Nanobody variants against a bacterial YlxR domain-containing protein

Target, a bacterial YlxR domain-containing protein: MRIQEVVLIVKTKKVPQRSCVGCGLKTDKKSLVRIVKTPNGEIILDRTGKQPGRGVYICSKGECLTAAIKKKAIERALSCKISDDILVELNCAINDKNDQ

Starting binder, a 123-residue nanobody (VHH): QLQLVESGGGLVQAGGSLRLSCTASGFTRYMGWFRQGPGKEREFVASIVGSGAITYYADSVKGRFTISRDNAKNTLYLQMNSLKSEDTAVYYCAARKTIPLKGPKEESDFPYWGKGTRVTVSS

Predicted starting complex, target first:
Amino acid sequence: MRIQEVVLIVKTKKVPQRSCVGCGLKTDKKSLVRIVKTPNGEIILDRTGKQPGRGVYICSKGECLTAAIKKKAIERALSCKISDDILVELNCAINDKNDQ
Amino acid sequence: QLQLVESGGGLVQAGGSLRLSCTASGFTRYMGWFRQGPGKEREFVASIVGSGAITYYADSVKGRFTISRDNAKNTLYLQMNSLKSEDTAVYYCAARKTIPLKGPKEESDFPYWGKGTRVTVSS
Repeated sequence: MRIQEVVLIVKTKKVPQRSCVGCGLKTDKKSLVRIVKTPNGEIILDRTGKQPGRGVYICSKGECLTAAIKKKAIERALSCKISDDILVELNCAINDKNDQ
Repeated sequence: QLQLVESGGGLVQAGGSLRLSCTASGFTRYMGWFRQGPGKEREFVASIVGSGAITYYADSVKGRFTISRDNAKNTLYLQMNSLKSEDTAVYYCAARKTIPLKGPKEESDFPYWGKGTRVTVSS
């Protein structure tokens, strides 16, 4: 007796994808860090994705932040000027586990 | 709400040293010290980023004061050496939770404040 193969239709949830402004990698936004400029002009690392404001996505790798800084991608996307010492702090904060 | 509690103030002889502490009740990104001397406006003393890697000092205290933080204890420190009578002031701990566009050195850069601790430098 031959059993006909049953094709299972599995519904999957698609995670929205975003591009890293440093390296251009397109991947699930859960794998990226979101940098948000608040309406008050402050910078927040938004790990929840729920912070209101204009934001950009970047890999958690230091080289991606360095590349984004060199091409001014963060300042252009957020329409602001960020001093060099603050850009250094952004790099440190991306890897800080207490920054939740 | 984030709360900041200063301690370590007191009376000290000129040329002496004193260490101030400030304990935060929660997460801070930037912390700093301000002071207000008799009859003066409150002025910036020092600030430090959350990582501790970058510090800012007022010119009047460079080389004499050292800001540091211990993130495991949520505590900010100010080591004050070679104290002068003009260092007499109420010293305030200040904090912010967000990353500014420039290194924070102004009162308006810090939304959270402690009640202060008094330092008196006698001759």

The site combines a target strand around Glu42, Ile43 and Ile44, a helix carrying Asp85, Ile86, Val88, Glu89 and Cys92, and nearby loops, so it mixes acidic and hydrophobic surface. In the starting design, binder residues 96 to 101 lie along the strand and reach toward target Cys80, Ser83 and Ile86. Binder Tyr30, Val49, Ser51, Ile54 and Tyr56 face the helix, while binder Phe27 and Arg29 meet target Asp99.

Residues are numbered sequentially along each chain, not by an antibody scheme. All structures and outcomes here are computed predictions, plausible but untested by experiment.

1. V49R scores below the starting design, which remains the current lead. Binder Val49 rests against target Glu89, whereas the arginine variant cannot be placed reliably on the target. A positive charge beside a glutamate looks attractive, but arginine is much longer than valine and may not fit the space.

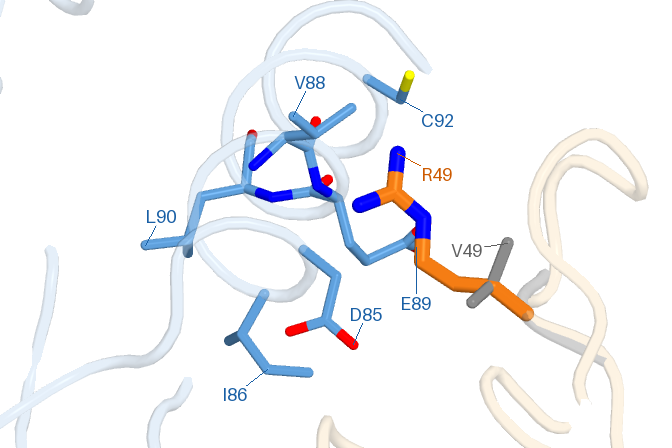
V49R overlaid on the earlier pose near target Glu89 and its helix neighbours, with the old side chain gray, the new one orange and target residues blue. Dashes in these pictures mark polar contacts in a single prediction; the description keeps to bonds found in a majority of the models.

2. With P100G, the design scores below the current lead. Binder Pro100 packs against target Ile86, and with glycine no dependable pose emerges. The replacement removes a nonpolar ring and frees a constrained backbone, and either change could account for the drop.

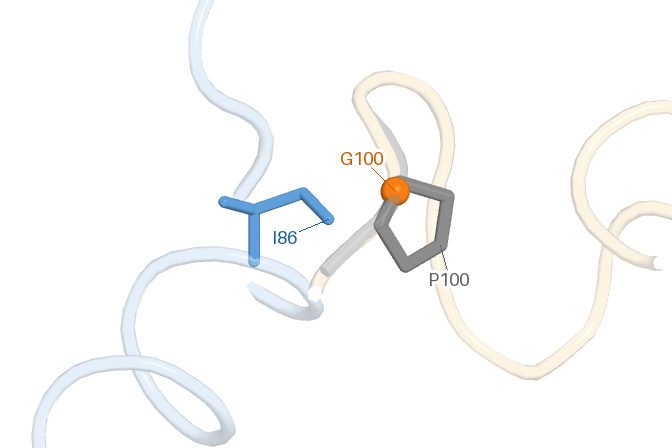
P100G beside target Ile86.

3. The K102G variant scores below the current lead. Binder Lys102 only grazes target Ser83 and Ile86, yet without it the placement of the binder becomes uncertain. Such light contacts explain little, though glycine may make this loop too flexible.

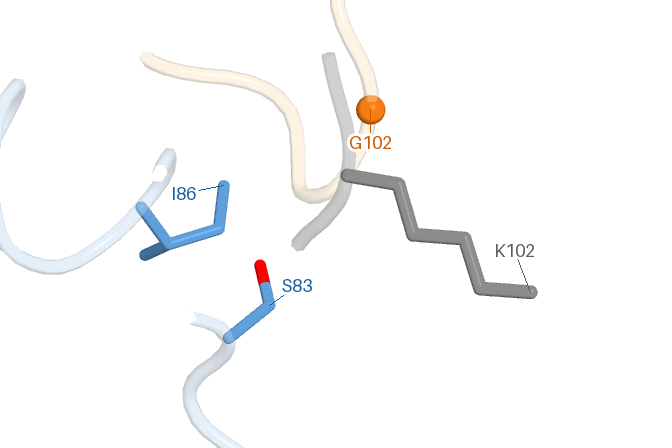
K102G with target Ser83 and Ile86.

4. S51W gives a design that scores below the current lead. The small binder Ser51 sits against target Cys92, and the tryptophan variant has no trustworthy pose. A bulky indole is probably hard to accommodate so close to the helix.

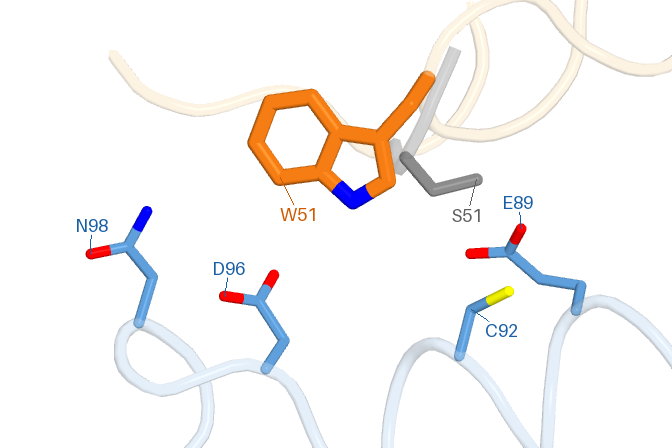
S51W near target Glu89, Cys92, Asp96 and Asn98.

5. This trial makes P100W, which scores below the current lead. The contact between binder Pro100 and target Ile86 gives way to an uncertain arrangement. Since both glycine and tryptophan fall short, proline's particular shape or backbone restraint seems to matter more than the amount of hydrophobic surface.

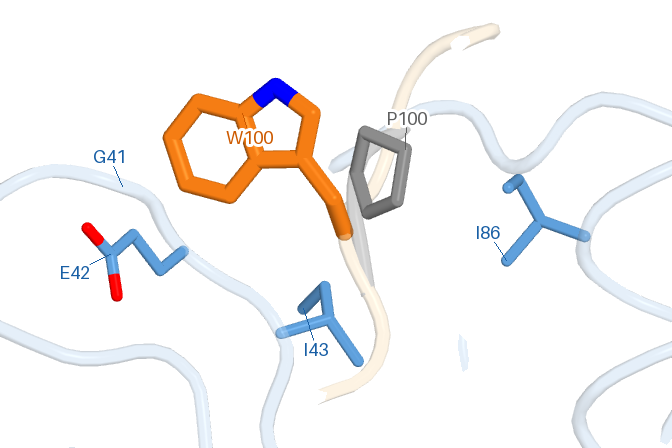
P100W with target Gly41, Glu42, Ile43 and Ile86.

6. I54M scores about level with the current lead and is not carried forward. Binder Ile54 touches target Asp85 and Val88, while methionine keeps only Asp85. Elsewhere, binder Thr98 loses its packing against target Ile44. Neither lost contact appears decisive, and a flexible aliphatic chain is tolerated here.

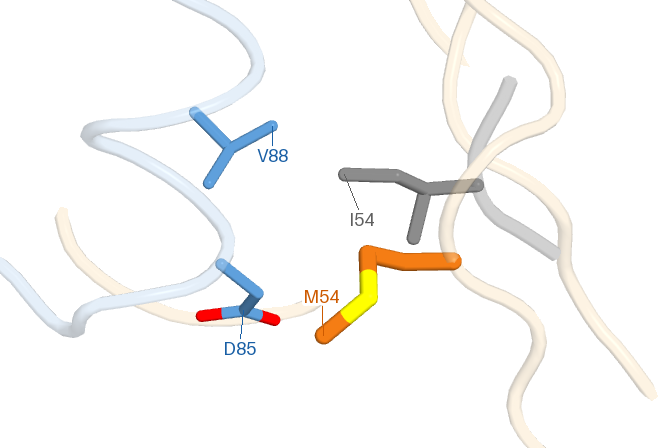
I54M beside target Asp85 and Val88.

7. The replacement G50R scores above the current lead and is carried forward. Binder Gly50 has only a glancing contact with target Glu89. Arginine also reaches target Asp96 and Asn98, but all these contacts are faint and do not clearly explain the gain. A general attraction between its positive charge and this acidic surface is one possibility.

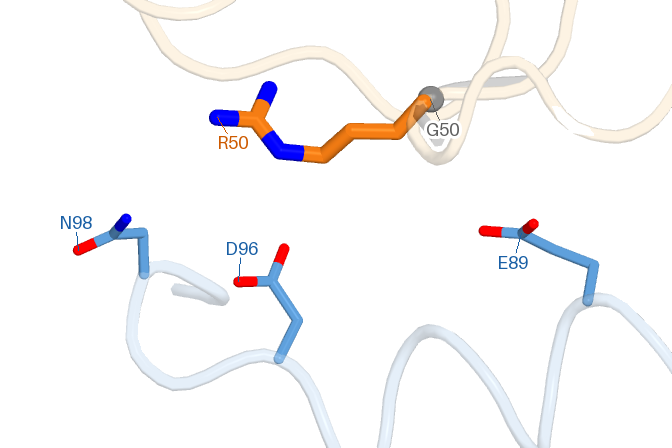
G50R with target Glu89, Asp96 and Asn98.

8. Added to G50R, G52S scores far below the current lead and is set aside. Binder Gly52 has no consistent contact with the target, and the serine variant yields no reliable pose. The contacts therefore offer no explanation for so large a drop in this background.

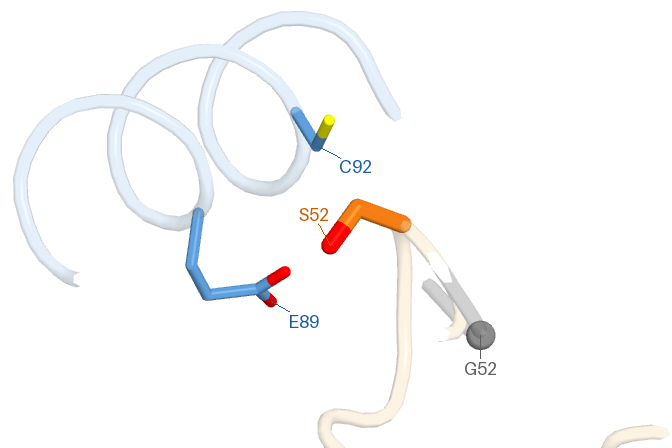
G52S overlaid on the earlier pose, near target Glu89 and Cys92.

9. Y30K scores below the current lead. In that lead, binder Tyr30 lightly brushes target Ile86 and Glu89, whereas lysine brushes only Glu89 and forms no salt bridge. Binder Ile99 gains packing against target Glu89, as does binder Leu101 against target Lys37. However, hydrogen bonds are lost from binder Ser51 to target Glu89 and from the Leu101 backbone to target Ser83. The aromatic ring may help hold other interface residues in position.

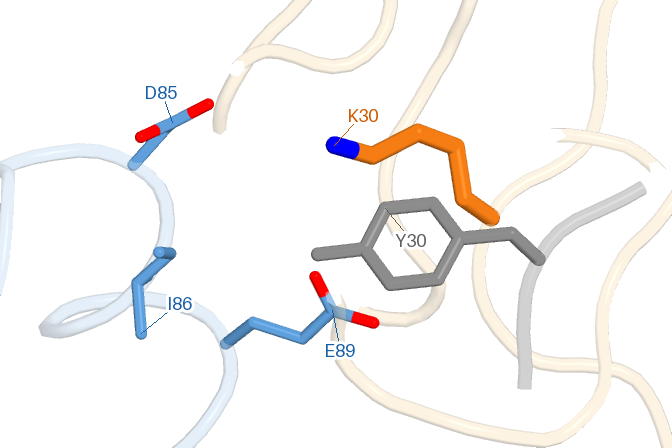
Y30K near target Asp85, Ile86 and Glu89.

10. With L101K, the design scores far below the current lead. Binder Leu101 nestles against target Ile43 and Cys80 while its backbone hydrogen-bonds to target Ser83. The lysine variant cannot be placed with any certainty. Burying a charge means stripping away its water, a cost this nonpolar patch probably cannot repay.

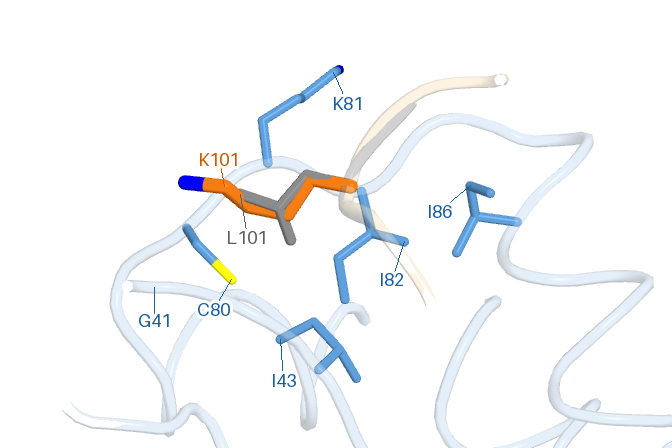
L101K among target Ile43, Cys80, Ile82 and their neighbours.

11. The P100V variant scores below the current lead. Valine leans on target Glu42, where proline meets Ile86. Binder Arg29 gains a salt bridge to target Glu89 and contact with Ala93, and binder Ser51 gains a backbone hydrogen bond to Glu89. In exchange, binder Ser51 and Ile54 lose their packing on target Cys92 and Val88, and binder Thr98 loses its hydrogen bond to Glu42. These scattered changes suggest that proline sets the loop's shape in a way glycine, tryptophan and valine do not.

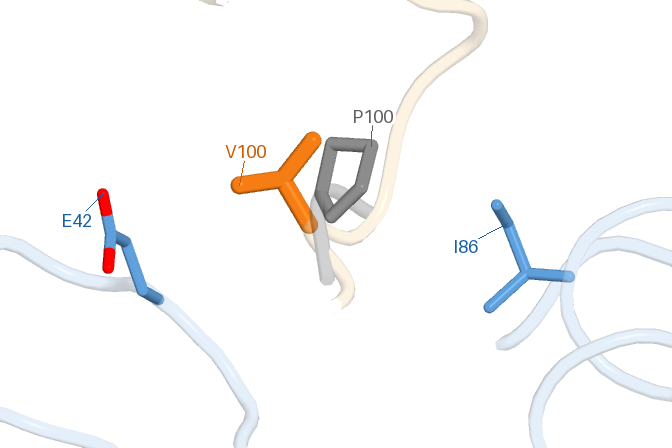
P100V with target Glu42 and Ile86.

12. L101Y scores far below the current lead. Binder Leu101's fit against target Ile43 and Cys80 is replaced by an unreliable pose. Tyrosine is uncharged, so charge alone cannot explain this position's sensitivity. Its rigid ring and polar hydroxyl probably match the patch poorly.

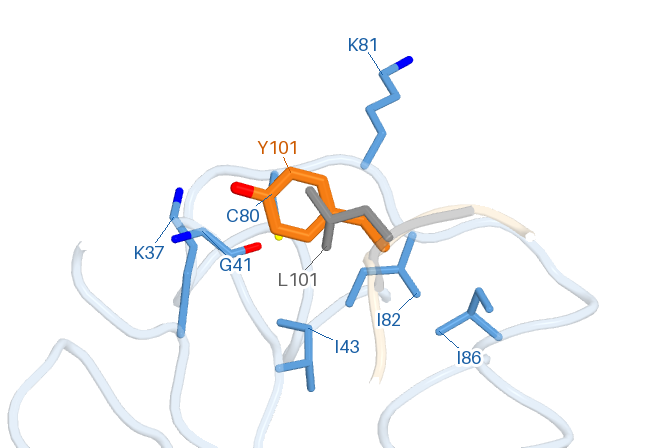
L101Y among target Lys37, Ile43, Cys80 and their neighbours.

13. G103P scores above the current lead and is kept alongside G50R. Binder Gly103 skims target Ser83, Asp85 and Ile86, whereas proline settles against Ile86, the same side chain that binder Pro100 touches. The gain plausibly comes from added nonpolar contact, a stiffer loop, or both.

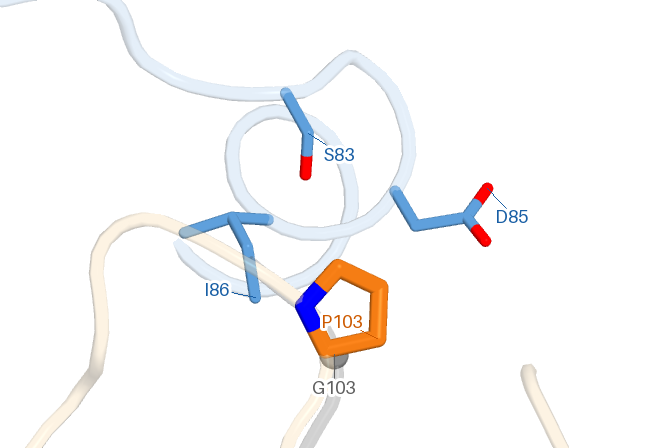
G103P beside target Ser83, Asp85 and Ile86.

14. This trial makes L101N, which scores far below the current lead. Binder Leu101 now packs against target Gly41, Ile43 and Cys80. Asparagine keeps the backbone-to-backbone hydrogen bond with target Ser83 but none of that packing, and binder Ile99 also stops packing against Ile43. Together with lysine and tyrosine, this implies that the patch needs a well-fitted aliphatic side chain as well as backbone pairing.

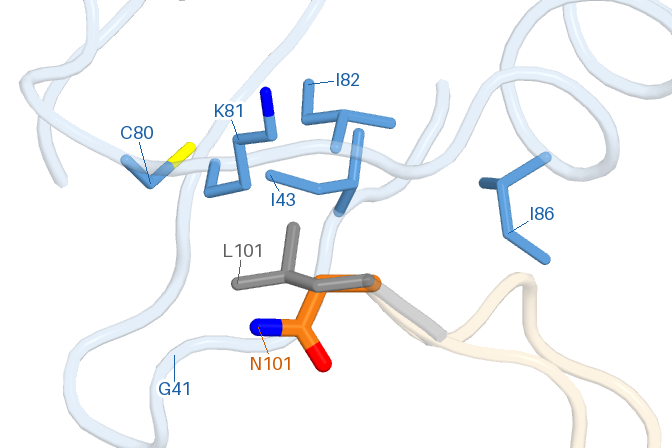
L101N among target Gly41, Ile43, Cys80 and their neighbours.

15. T98G scores much the same as the current lead, so threonine stays. Binder Thr98 hydrogen-bonds to target Glu42 and packs against Glu42 and Ile44, while glycine only grazes Glu42 and Ile43. Meanwhile binder Arg29 gains a salt bridge to target Glu89. Either the threonine contacts contribute little or the new bridge offsets their loss.

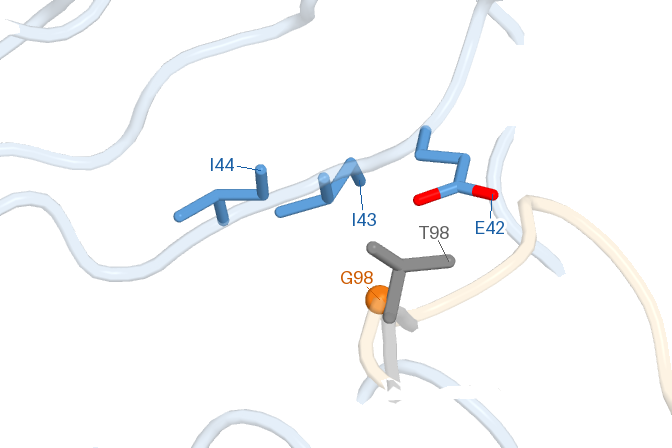
T98G with target Glu42, Ile43 and Ile44.

16. Added to G50R and G103P, G52S scores above the current lead and is carried forward. Where binder Gly52 makes no lasting contact, serine hydrogen-bonds to target Glu89 through both backbone and side chain, and rests against target Cys92. Binder Arg29 gains packing and a salt bridge with Glu89, and binder Phe27 gains contact with target Asp99. The same replacement scores far below its lead in trial 8, and the backgrounds differ only by G103P. That proline may steady the binder enough for the serine to engage the helix.

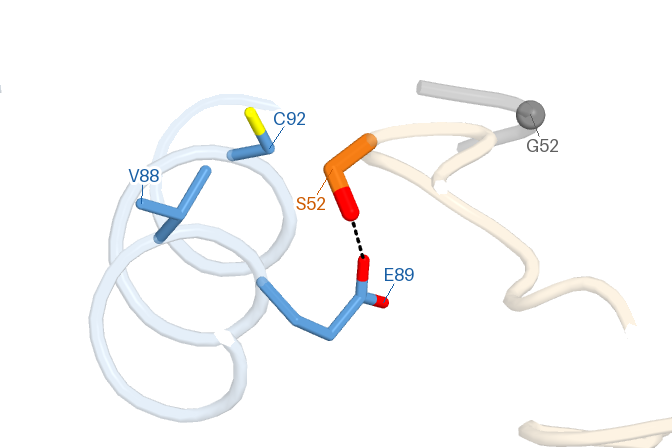
G52S near target Val88, Glu89 and Cys92, with the old binder overlaid on the new pose.

17. With I54Y, the design scores below the current lead. Like binder Ile54, tyrosine contacts target Asp85 and Val88, and binder Ile99 gains packing against target Leu90. However, binder Ser51 and Ser52 lose their backbone hydrogen bonds to target Glu89, and Ser51 loses contact with target Ala93. The larger ring seems to keep its own contacts at the expense of its neighbours.

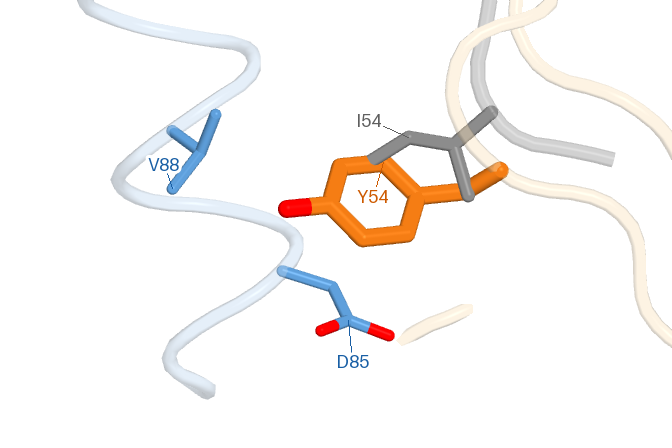
I54Y beside target Asp85 and Val88.

The best design overall carries G50R, G52S and G103P. It scores far above the starting design, and its interface is predicted with moderate confidence.

Final sequence: QLQLVESGGGLVQAGGSLRLSCTASGFTRYMGWFRQGPGKEREFVASIVRSSAITYYADSVKGRFTISRDNAKNTLYLQMNSLKSEDTAVYYCAARKTIPLKPPKEESDFPYWGKGTRVTVSS

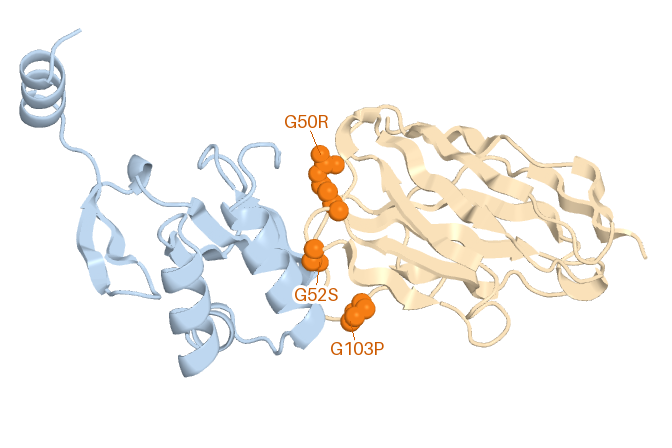
The whole final complex, with the target pale blue, the binder pale orange and the side chains that differ from the start as orange spheres.

The predictions favor a binder that meets the target's hydrophobic surface with a well-shaped loop. Binder Leu101 is the most consistently sensitive position, fitting against target Ile43 and Cys80 while its backbone pairs with Ser83. Binder Ile99 pairs with the backbone of target Ile43, and prolines at binder positions 100 and 103 cover target Ile86.

Along the helix, they favor small hydrogen-bonding serines at binder positions 51 and 52 facing target Glu89, with Ser52 helping only when Pro103 is present. Arginine is preferred to glycine at 50, and an aliphatic chain suits 54. Binder Arg29, Tyr56 and Arg96 supply further modelled partners for the target's acidic residues, although no trial replaces them, while Thr98 appears more dispensable.

The replacements to avoid are charged, polar or aromatic side chains at 101, large rings at 51 or 54, loss of the proline at 100, and glycine at 102. Positive charge also needs careful placement, because even beside target Glu89 the predictions prefer binder Val49 to arginine and Tyr30 to lysine.